Engineer: The target is ferrous iron transport protein A from Pseudomonadota.

Target sequence: MLSDLIKGESASVVALDDTAEGVVIAQRLRDLGFVPGATCEVVARMSPGGDPMAVRVAGSTFALRRREAGVIAVQRHTLADDARAPLPQP

Starting binder: GYGNLRVEVRDGRLIVRPIPLDEEDAPELSPRERRRARRMARRAAREVQAELDAAGIPLRVEFEDPHNAGFNYPYDFFREILRAQVRASQ

A model of the two together, with the target as the first chain:
Amino acid sequence: MLSDLIKGESASVVALDDTAEGVVIAQRLRDLGFVPGATCEVVARMSPGGDPMAVRVAGSTFALRRREAGVIAVQRHTLADDARAPLPQP
Amino acid sequence: GYGNLRVEVRDGRLIVRPIPLDEEDAPELSPRERRRARRMARRAAREVQAELDAAGIPLRVEFEDPHNAGFNYPYDFFREILRAQVRASQ
């Protein structure tokens, strides 16, 4: 899900969750450019918790909460520049 | 909570606008919270505007509905989302 990406990651949209509680949100997200095949990039996340997040798609940048980003299924692009281990914990 | 935002470039303007993705209402904020949120958004906008001017980029930062509770973001997040959209629009 898009909500699982970290800052700097890119992905392609696979599908949106059209369940009863998500159908209105999903349709609005499609109208903004979150459609299957679209490329998106996470450009910022709040610290701590990572909510809300800033996502770029279709030439615009959106502030989304985890709830909205969680209805977007994505296929993460290969993270060649993230192949190294995460930074050590403090 | 946080509202949803869209940041885009249109006709020489870097526009920040609230968008209704989930629950038609903006987050409930007290009058003091709304004034503080507006102050943080204006501060971030002034800083980014100064950066645009110094770089010779002819964009004007503009907020639609500047009293909207959807502008209840930390200053650093606002600055990052604005900067991300500028980079995407060069």

Analyst: All structures and binding effects here are computed predictions, not laboratory measurements.

Engineer: Round one gives the binder glutamine in place of Arg6 and glycine in place of Phe77. What happens?

Analyst: Computed binding holds steady, so the start remains the running best. On the binder's first strand, Gln6 keeps touching target Phe62 and adds a hydrogen bond to Ser60. On its second helix, Phe77 covers target Ala44, Met46, Pro52, Met53, Ala54 and Ala63, whereas glycine only grazes Met46. The contacts don't explain why that loss costs so little.

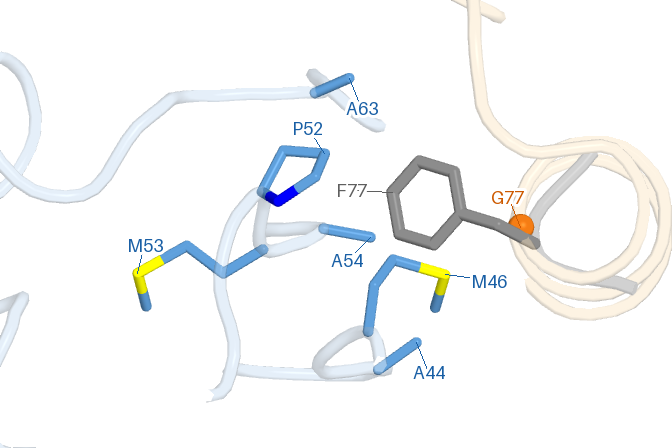
Glycine in place of Phe77 near target Met46, Pro52 and Ala54, with the old side chain gray, the new residue orange and the target blue. Throughout, dashed lines are the polar contacts of just the one model drawn; the text counts only contacts that most of the models share.

Engineer: What about threonine in place of Val9 and phenylalanine in place of Tyr73?

Analyst: Predicted binding is about the same, and neither is kept. Binder position 9 makes no steady contact either way. In a binder loop, Phe73 rests on target Pro52 and Ala63 as tyrosine does, so the hydroxyl seems dispensable.

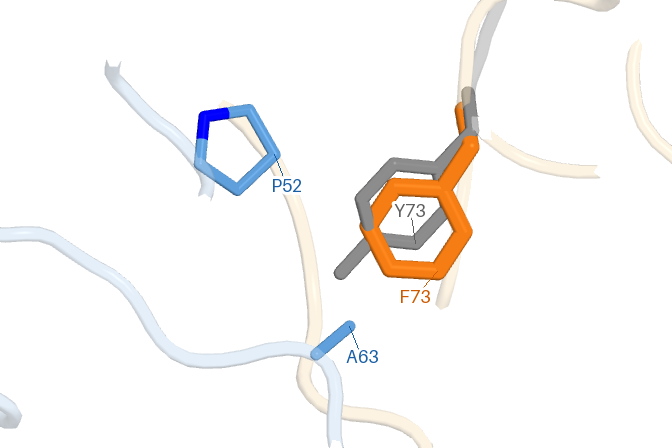
Phenylalanine in place of Tyr73, beside target Pro52 and Ala63.

Engineer: And isoleucine in place of Leu5, with asparagine in place of Gln85?

Analyst: Computed binding goes down. Ile5 preserves the strand's backbone pairing with target Ala63. On the helix, Gln85 hydrogen bonds to the target's Gly59 and Thr61 backbones and touches Ser60, while asparagine keeps only a bond to the Thr61 side chain. Its shorter reach may be the problem.

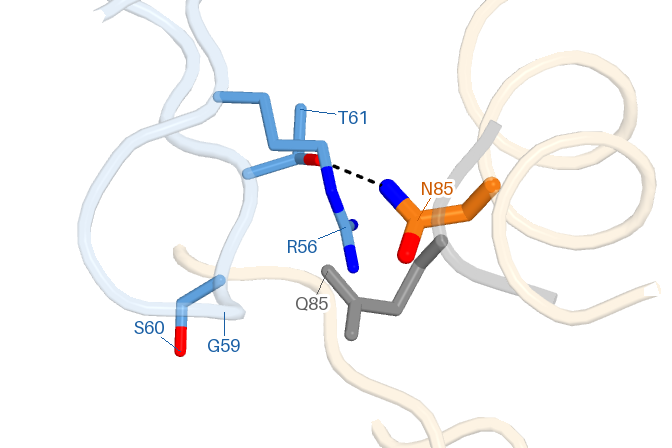
Asparagine in place of Gln85, near target Gly59, Ser60 and Thr61.

Engineer: Next is phenylalanine in place of Arg6 and valine in place of Phe77.

Analyst: Down goes computed binding, sharply. Both original residues lie against the target, but the new complex is too uncertain to read contacts from or to blame either swap.

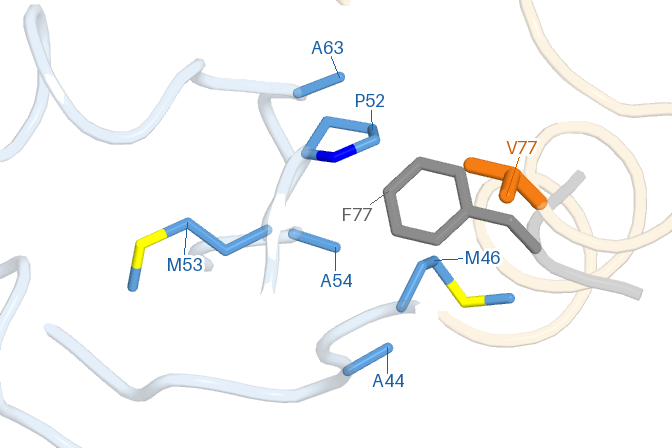
Valine in place of Phe77, with target Met46, Pro52 and Ala54.

Engineer: How do isoleucine in place of Asn4 and leucine in place of Glu80 fare?

Analyst: They leave predicted binding level and are dropped. Binder Asn4 hydrogen bonds to target Ala63 and Glu68, while isoleucine instead nestles against Leu32, Leu64 and Glu68. Leu80 still touches target Ala44 but loses the salt bridge to Lys7. New nonpolar contact may offset the lost polar bonds.

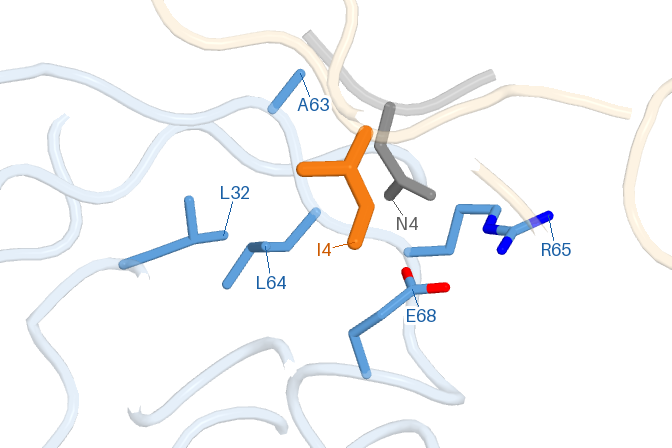
Isoleucine in place of Asn4, near target Leu32, Leu64 and Glu68.

Engineer: Suppose we take glutamine in place of Tyr2 and valine in place of Phe77.

Analyst: That sends computed binding down. Binder Tyr2 leans on target Pro52 and bonds through its backbone to Arg65, but glutamine only brushes them. Val77 reaches just target Met46. Either loss could matter, though glycine's earlier tolerance at 77 argues against a simple size rule.

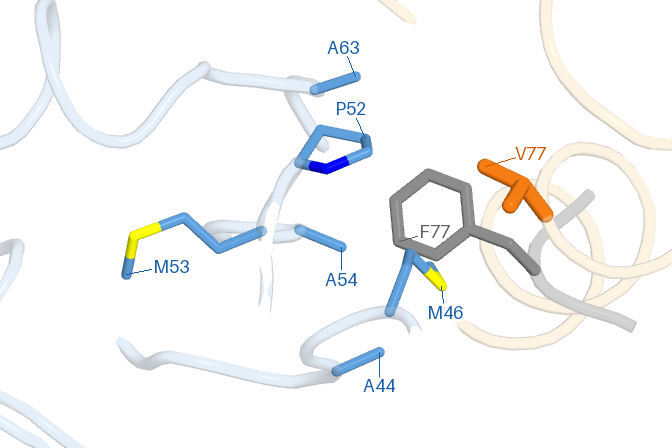
Valine in place of Phe77, facing target Ala44, Met46 and Met53.

Engineer: What of leucine in place of Asp22 and tyrosine in place of Ala69?

Analyst: Computed binding hardly moves, so neither stays. Leu22 keeps the binder loop against target Ile25. It gives up salt bridges to Arg65 and Arg67 but also removes a negative charge near Glu68, which may compensate. Binder position 69 has no lasting contact before or after.

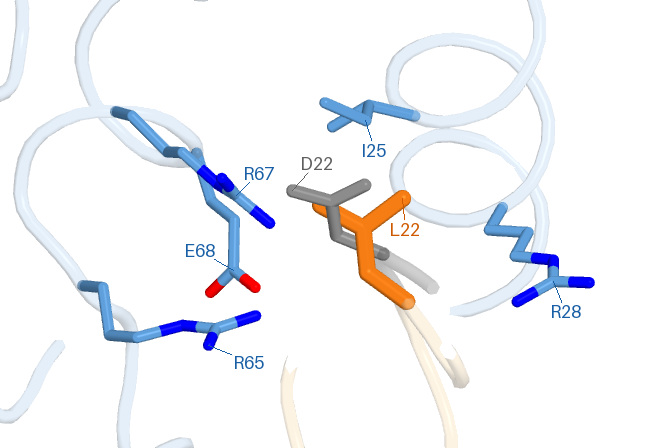
Leucine in place of Asp22, near target Ile25, Arg65, Arg67 and Glu68.

Engineer: Now valine in place of Tyr2 and threonine in place of Arg6?

Analyst: With these, computed binding goes down. Val2 touches target Pro52 and Arg65 but lacks the backbone bond to Arg65. Thr6 stays on target Phe62 and adds a bond to Thr61's backbone. With bonds both lost and gained, the cause is unclear.

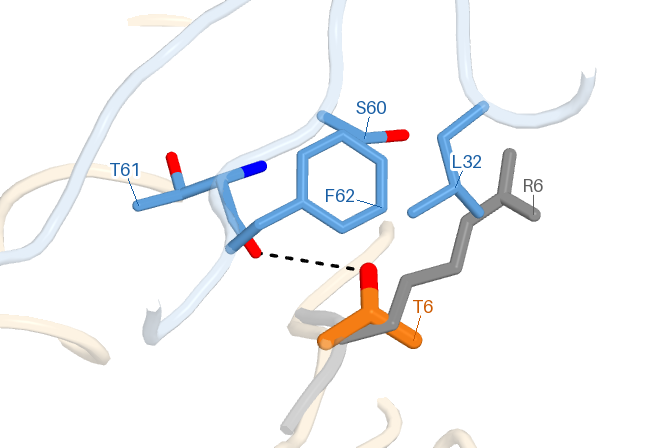
Threonine in place of Arg6, beside target Thr61 and Phe62.

Engineer: Take tyrosine in place of Leu5 and tyrosine in place of Ile81.

Analyst: Computed binding goes down steeply, and no reliable arrangement emerges. Binder Leu5 and Ile81 both sit against target Ala63, with Ile81 also meeting Ala54 and Thr61. Two bulky rings might crowd that spot, but this is inference.

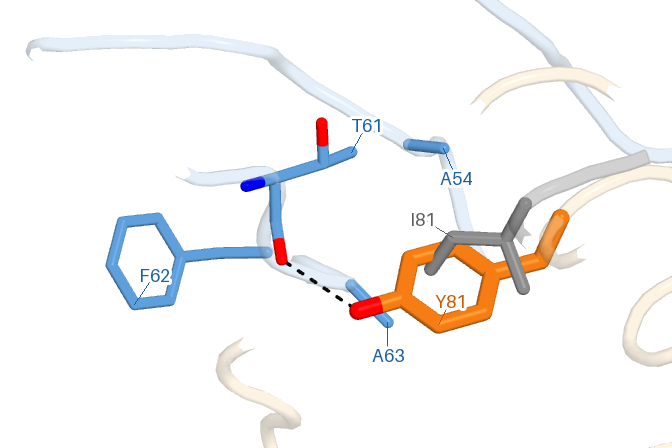
Tyrosine in place of Ile81, with target Ala54, Thr61 and Ala63.

Engineer: How about lysine in place of Tyr2 and lysine in place of Glu24?

Analyst: There is no real change in predicted binding, and the start stands. Lys2 leaves target Pro52 but lies along Arg65 and keeps the backbone bond there, so a ring appears optional. Neither residue at binder position 24 steadily meets the target.

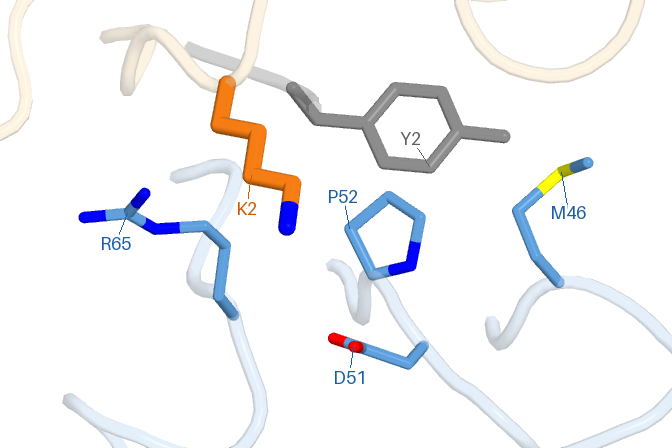
Lysine in place of Tyr2, near target Pro52 and Arg65.

Engineer: And serine in place of Val7, with tryptophan in place of Glu23?

Analyst: The pair takes computed binding down. Ser7 retains the backbone pairing with target Thr61, and Trp23 merely skims target Arg28, where glutamate had no steady contact. Binder Ile81 and Gln85 lose contact with target Ala63 and Ser60, respectively. Valine favors strands more than serine does, so it may help support this region.

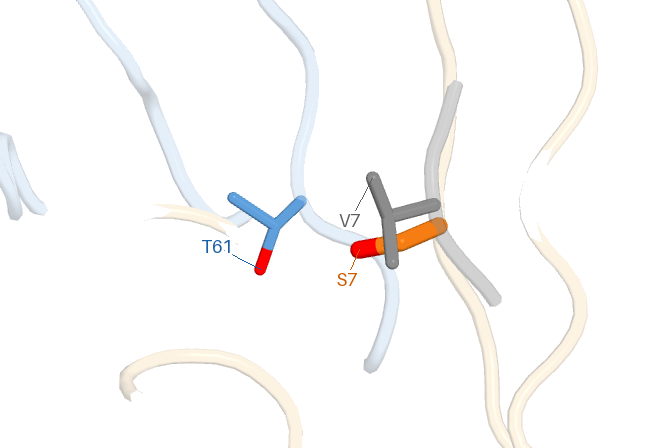
Serine in place of Val7, beside target Thr61.

Engineer: What follows from histidine in place of Tyr2 and tyrosine in place of Glu8?

Analyst: Computed binding goes up, and both enter the running best. His2 loses tyrosine's contacts and only grazes target Arg65, while Tyr8, like glutamate, just brushes target Ser60. Binder Ile19 gains contact with target Leu32, and Pro20 loses its backbone bond to Arg28. None of this clearly explains the gain.

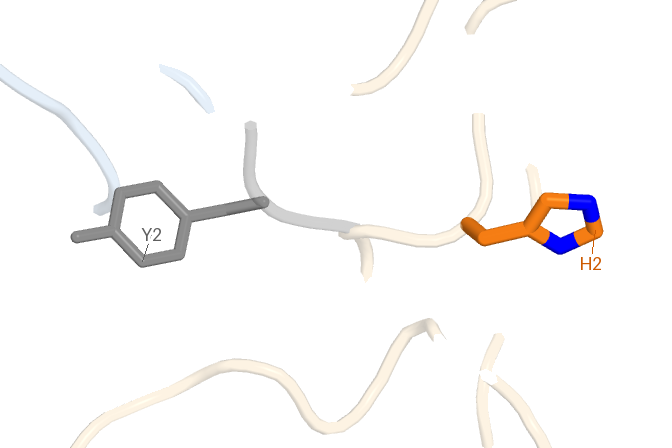
Histidine in place of Tyr2, with the old binder laid onto the new pose and no target residue close enough to draw.

Engineer: On that design, what do glutamine in place of Asp25 and leucine in place of Phe77 do?

Analyst: They bring computed binding down. Gln25 loses aspartate's faint contact with target Arg65 and Arg67, along with a charge that suits them. Leu77 keeps target Met46 and Pro52 but misses Met53, Ala54 and Ala63. Binder Glu80 also loses its salt bridge, so several causes are possible.

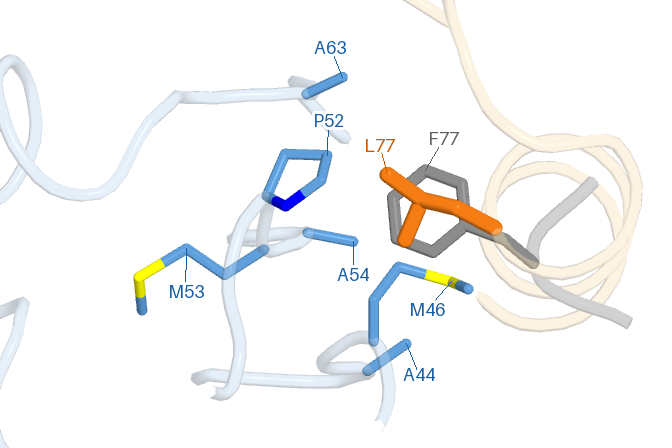
Leucine in place of Phe77, near target Met46, Pro52 and Ala54.

Engineer: Then glutamate in place of Leu5 and serine in place of Glu80?

Analyst: Again computed binding goes down. Glu5 keeps the backbone pairing with target Ala63 but loses the side-chain contact, and a charge probably suits that nonpolar spot poorly. Ser80 forfeits the salt bridge to target Lys7 and scarcely reaches Ala44.

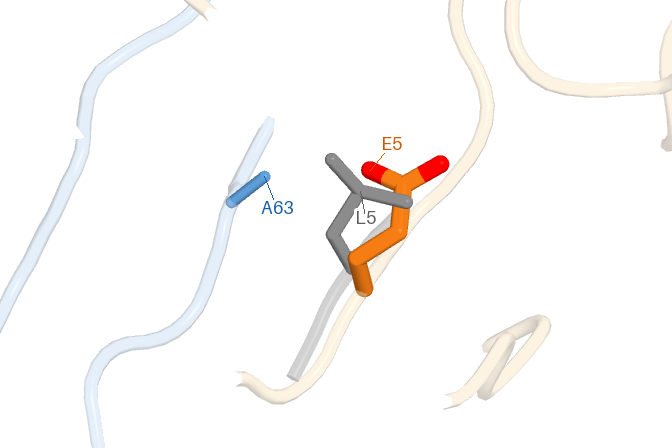
Glutamate in place of Leu5, beside target Ala63.

Engineer: Consider alanine in place of Pro20 and phenylalanine in place of Tyr73.

Analyst: Up goes computed binding, making this the running best. Ala20 forms a backbone bond to target Arg28, which proline only grazes in the preceding best, and binder Asp25 settles against target Arg65. Phe73 keeps the same contacts. A freer loop may help, since Phe73 brought no gain earlier, though in different company.

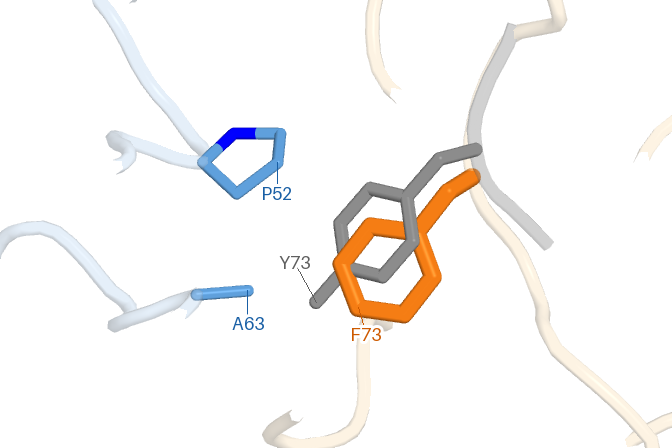
Phenylalanine in place of Tyr73, with target Pro52 and Ala63.

Engineer: What about tyrosine in place of Leu5 and serine in place of Arg6?

Analyst: Computed binding goes down from the running best. Tyr5 retains both backbone and side-chain contact with target Ala63. Ser6 still touches target Phe62 but loses the bond arginine now makes to Ser60. Binder Ile19, Asp25 and Gln85 shed contacts too, suggesting a wider shift.

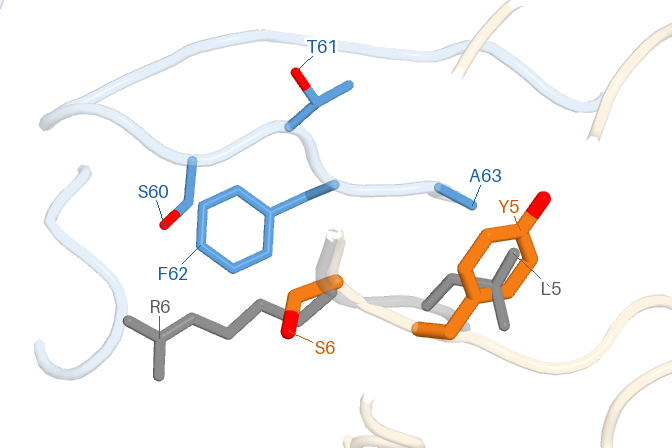
Tyrosine in place of Leu5 and serine in place of Arg6, along target Ser60, Phe62 and Ala63.

Engineer: And tyrosine in place of Phe73, with tyrosine in place of Ile81?

Analyst: These also push computed binding down. Tyr73 touches the same target residues. Tyr81 keeps isoleucine's contacts and adds bonds to the target's Thr61 and Ala63 backbones, yet binder Phe77 loses target Ala63 and Gln85 loses Ser60. The larger ring may displace its helix neighbors.

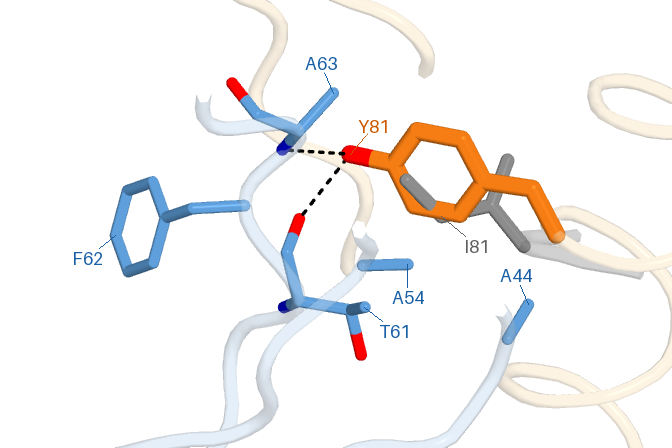
Tyrosine in place of Ile81, against target Ala54, Thr61 and Ala63.

Engineer: How do tyrosine in place of His2 and leucine in place of Phe73 compare?

Analyst: Computed binding goes up, and both are kept. Tyr2 has the target Pro52 contact and Arg65 backbone bond that histidine also makes by now. Leu73 releases target Pro52 but keeps Ala63. Binder Arg6 and Glu80 gain contact with target Ser60 and Ala44, while Leu5 and Ile19 lose some. The fit may have eased, but neither swap earns sole credit.

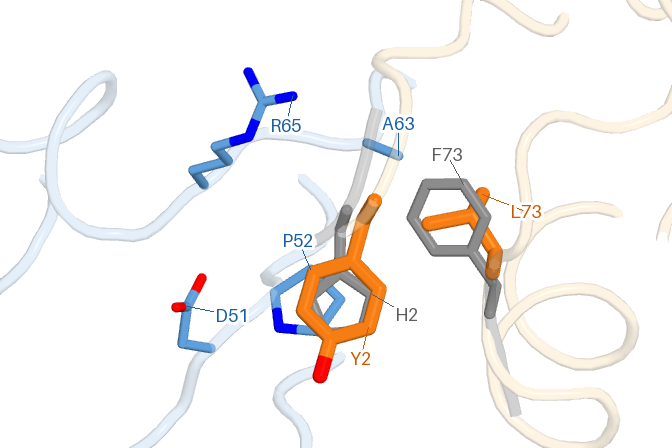
Tyrosine in place of His2 and leucine in place of Phe73, near target Pro52, Ala63 and Arg65.

Engineer: Which design is best overall?

Analyst: That one, which carries Tyr8, Ala20 and Leu73, with Tyr2 restored. Its predicted binding is far above the start's, and its modelled interface is confident.

Final binder: GYGNLRVYVRDGRLIVRPIALDEEDAPELSPRERRRARRMARRAAREVQAELDAAGIPLRVEFEDPHNAGFNLPYDFFREILRAQVRASQ

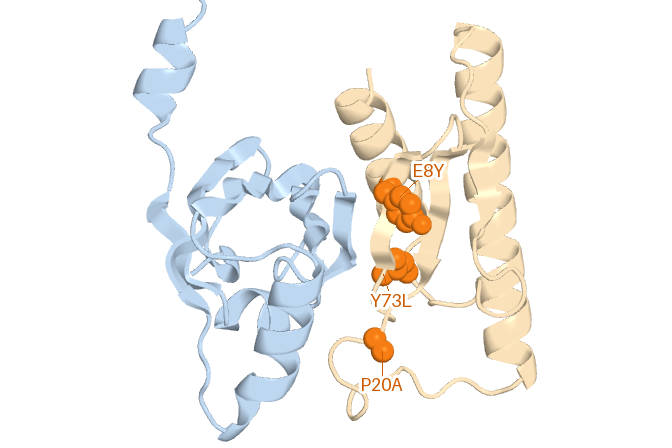
The whole final complex, with the target pale blue, the binder pale orange and side chains that differ from the start as orange spheres.

Engineer: So what does this target want?

Analyst: The predictions favor a strand whose Leu5 and Val7 pair with the target's Ala63 and Thr61 backbones, with Arg6 against Ser60 and Phe62. Alongside, they favor a helix offering Phe77 to the nonpolar patch around target Met46 and Ala54, compact Ile81 beside it, and Gln85 long enough to bond to target Gly59 and Thr61. Acidic binder residues 22, 23 and 25 meet target Arg28 and Arg67, and Glu80 meets Lys7, though the charges at 22 and 80 appear replaceable.

The predictions also favor Tyr8, Ala20 and a nonpolar residue at 73. They lean against replacing Leu5, tyrosine at 81, valine or leucine at 77, and shortening Gln85. Every swap comes paired, so these preferences remain inferences.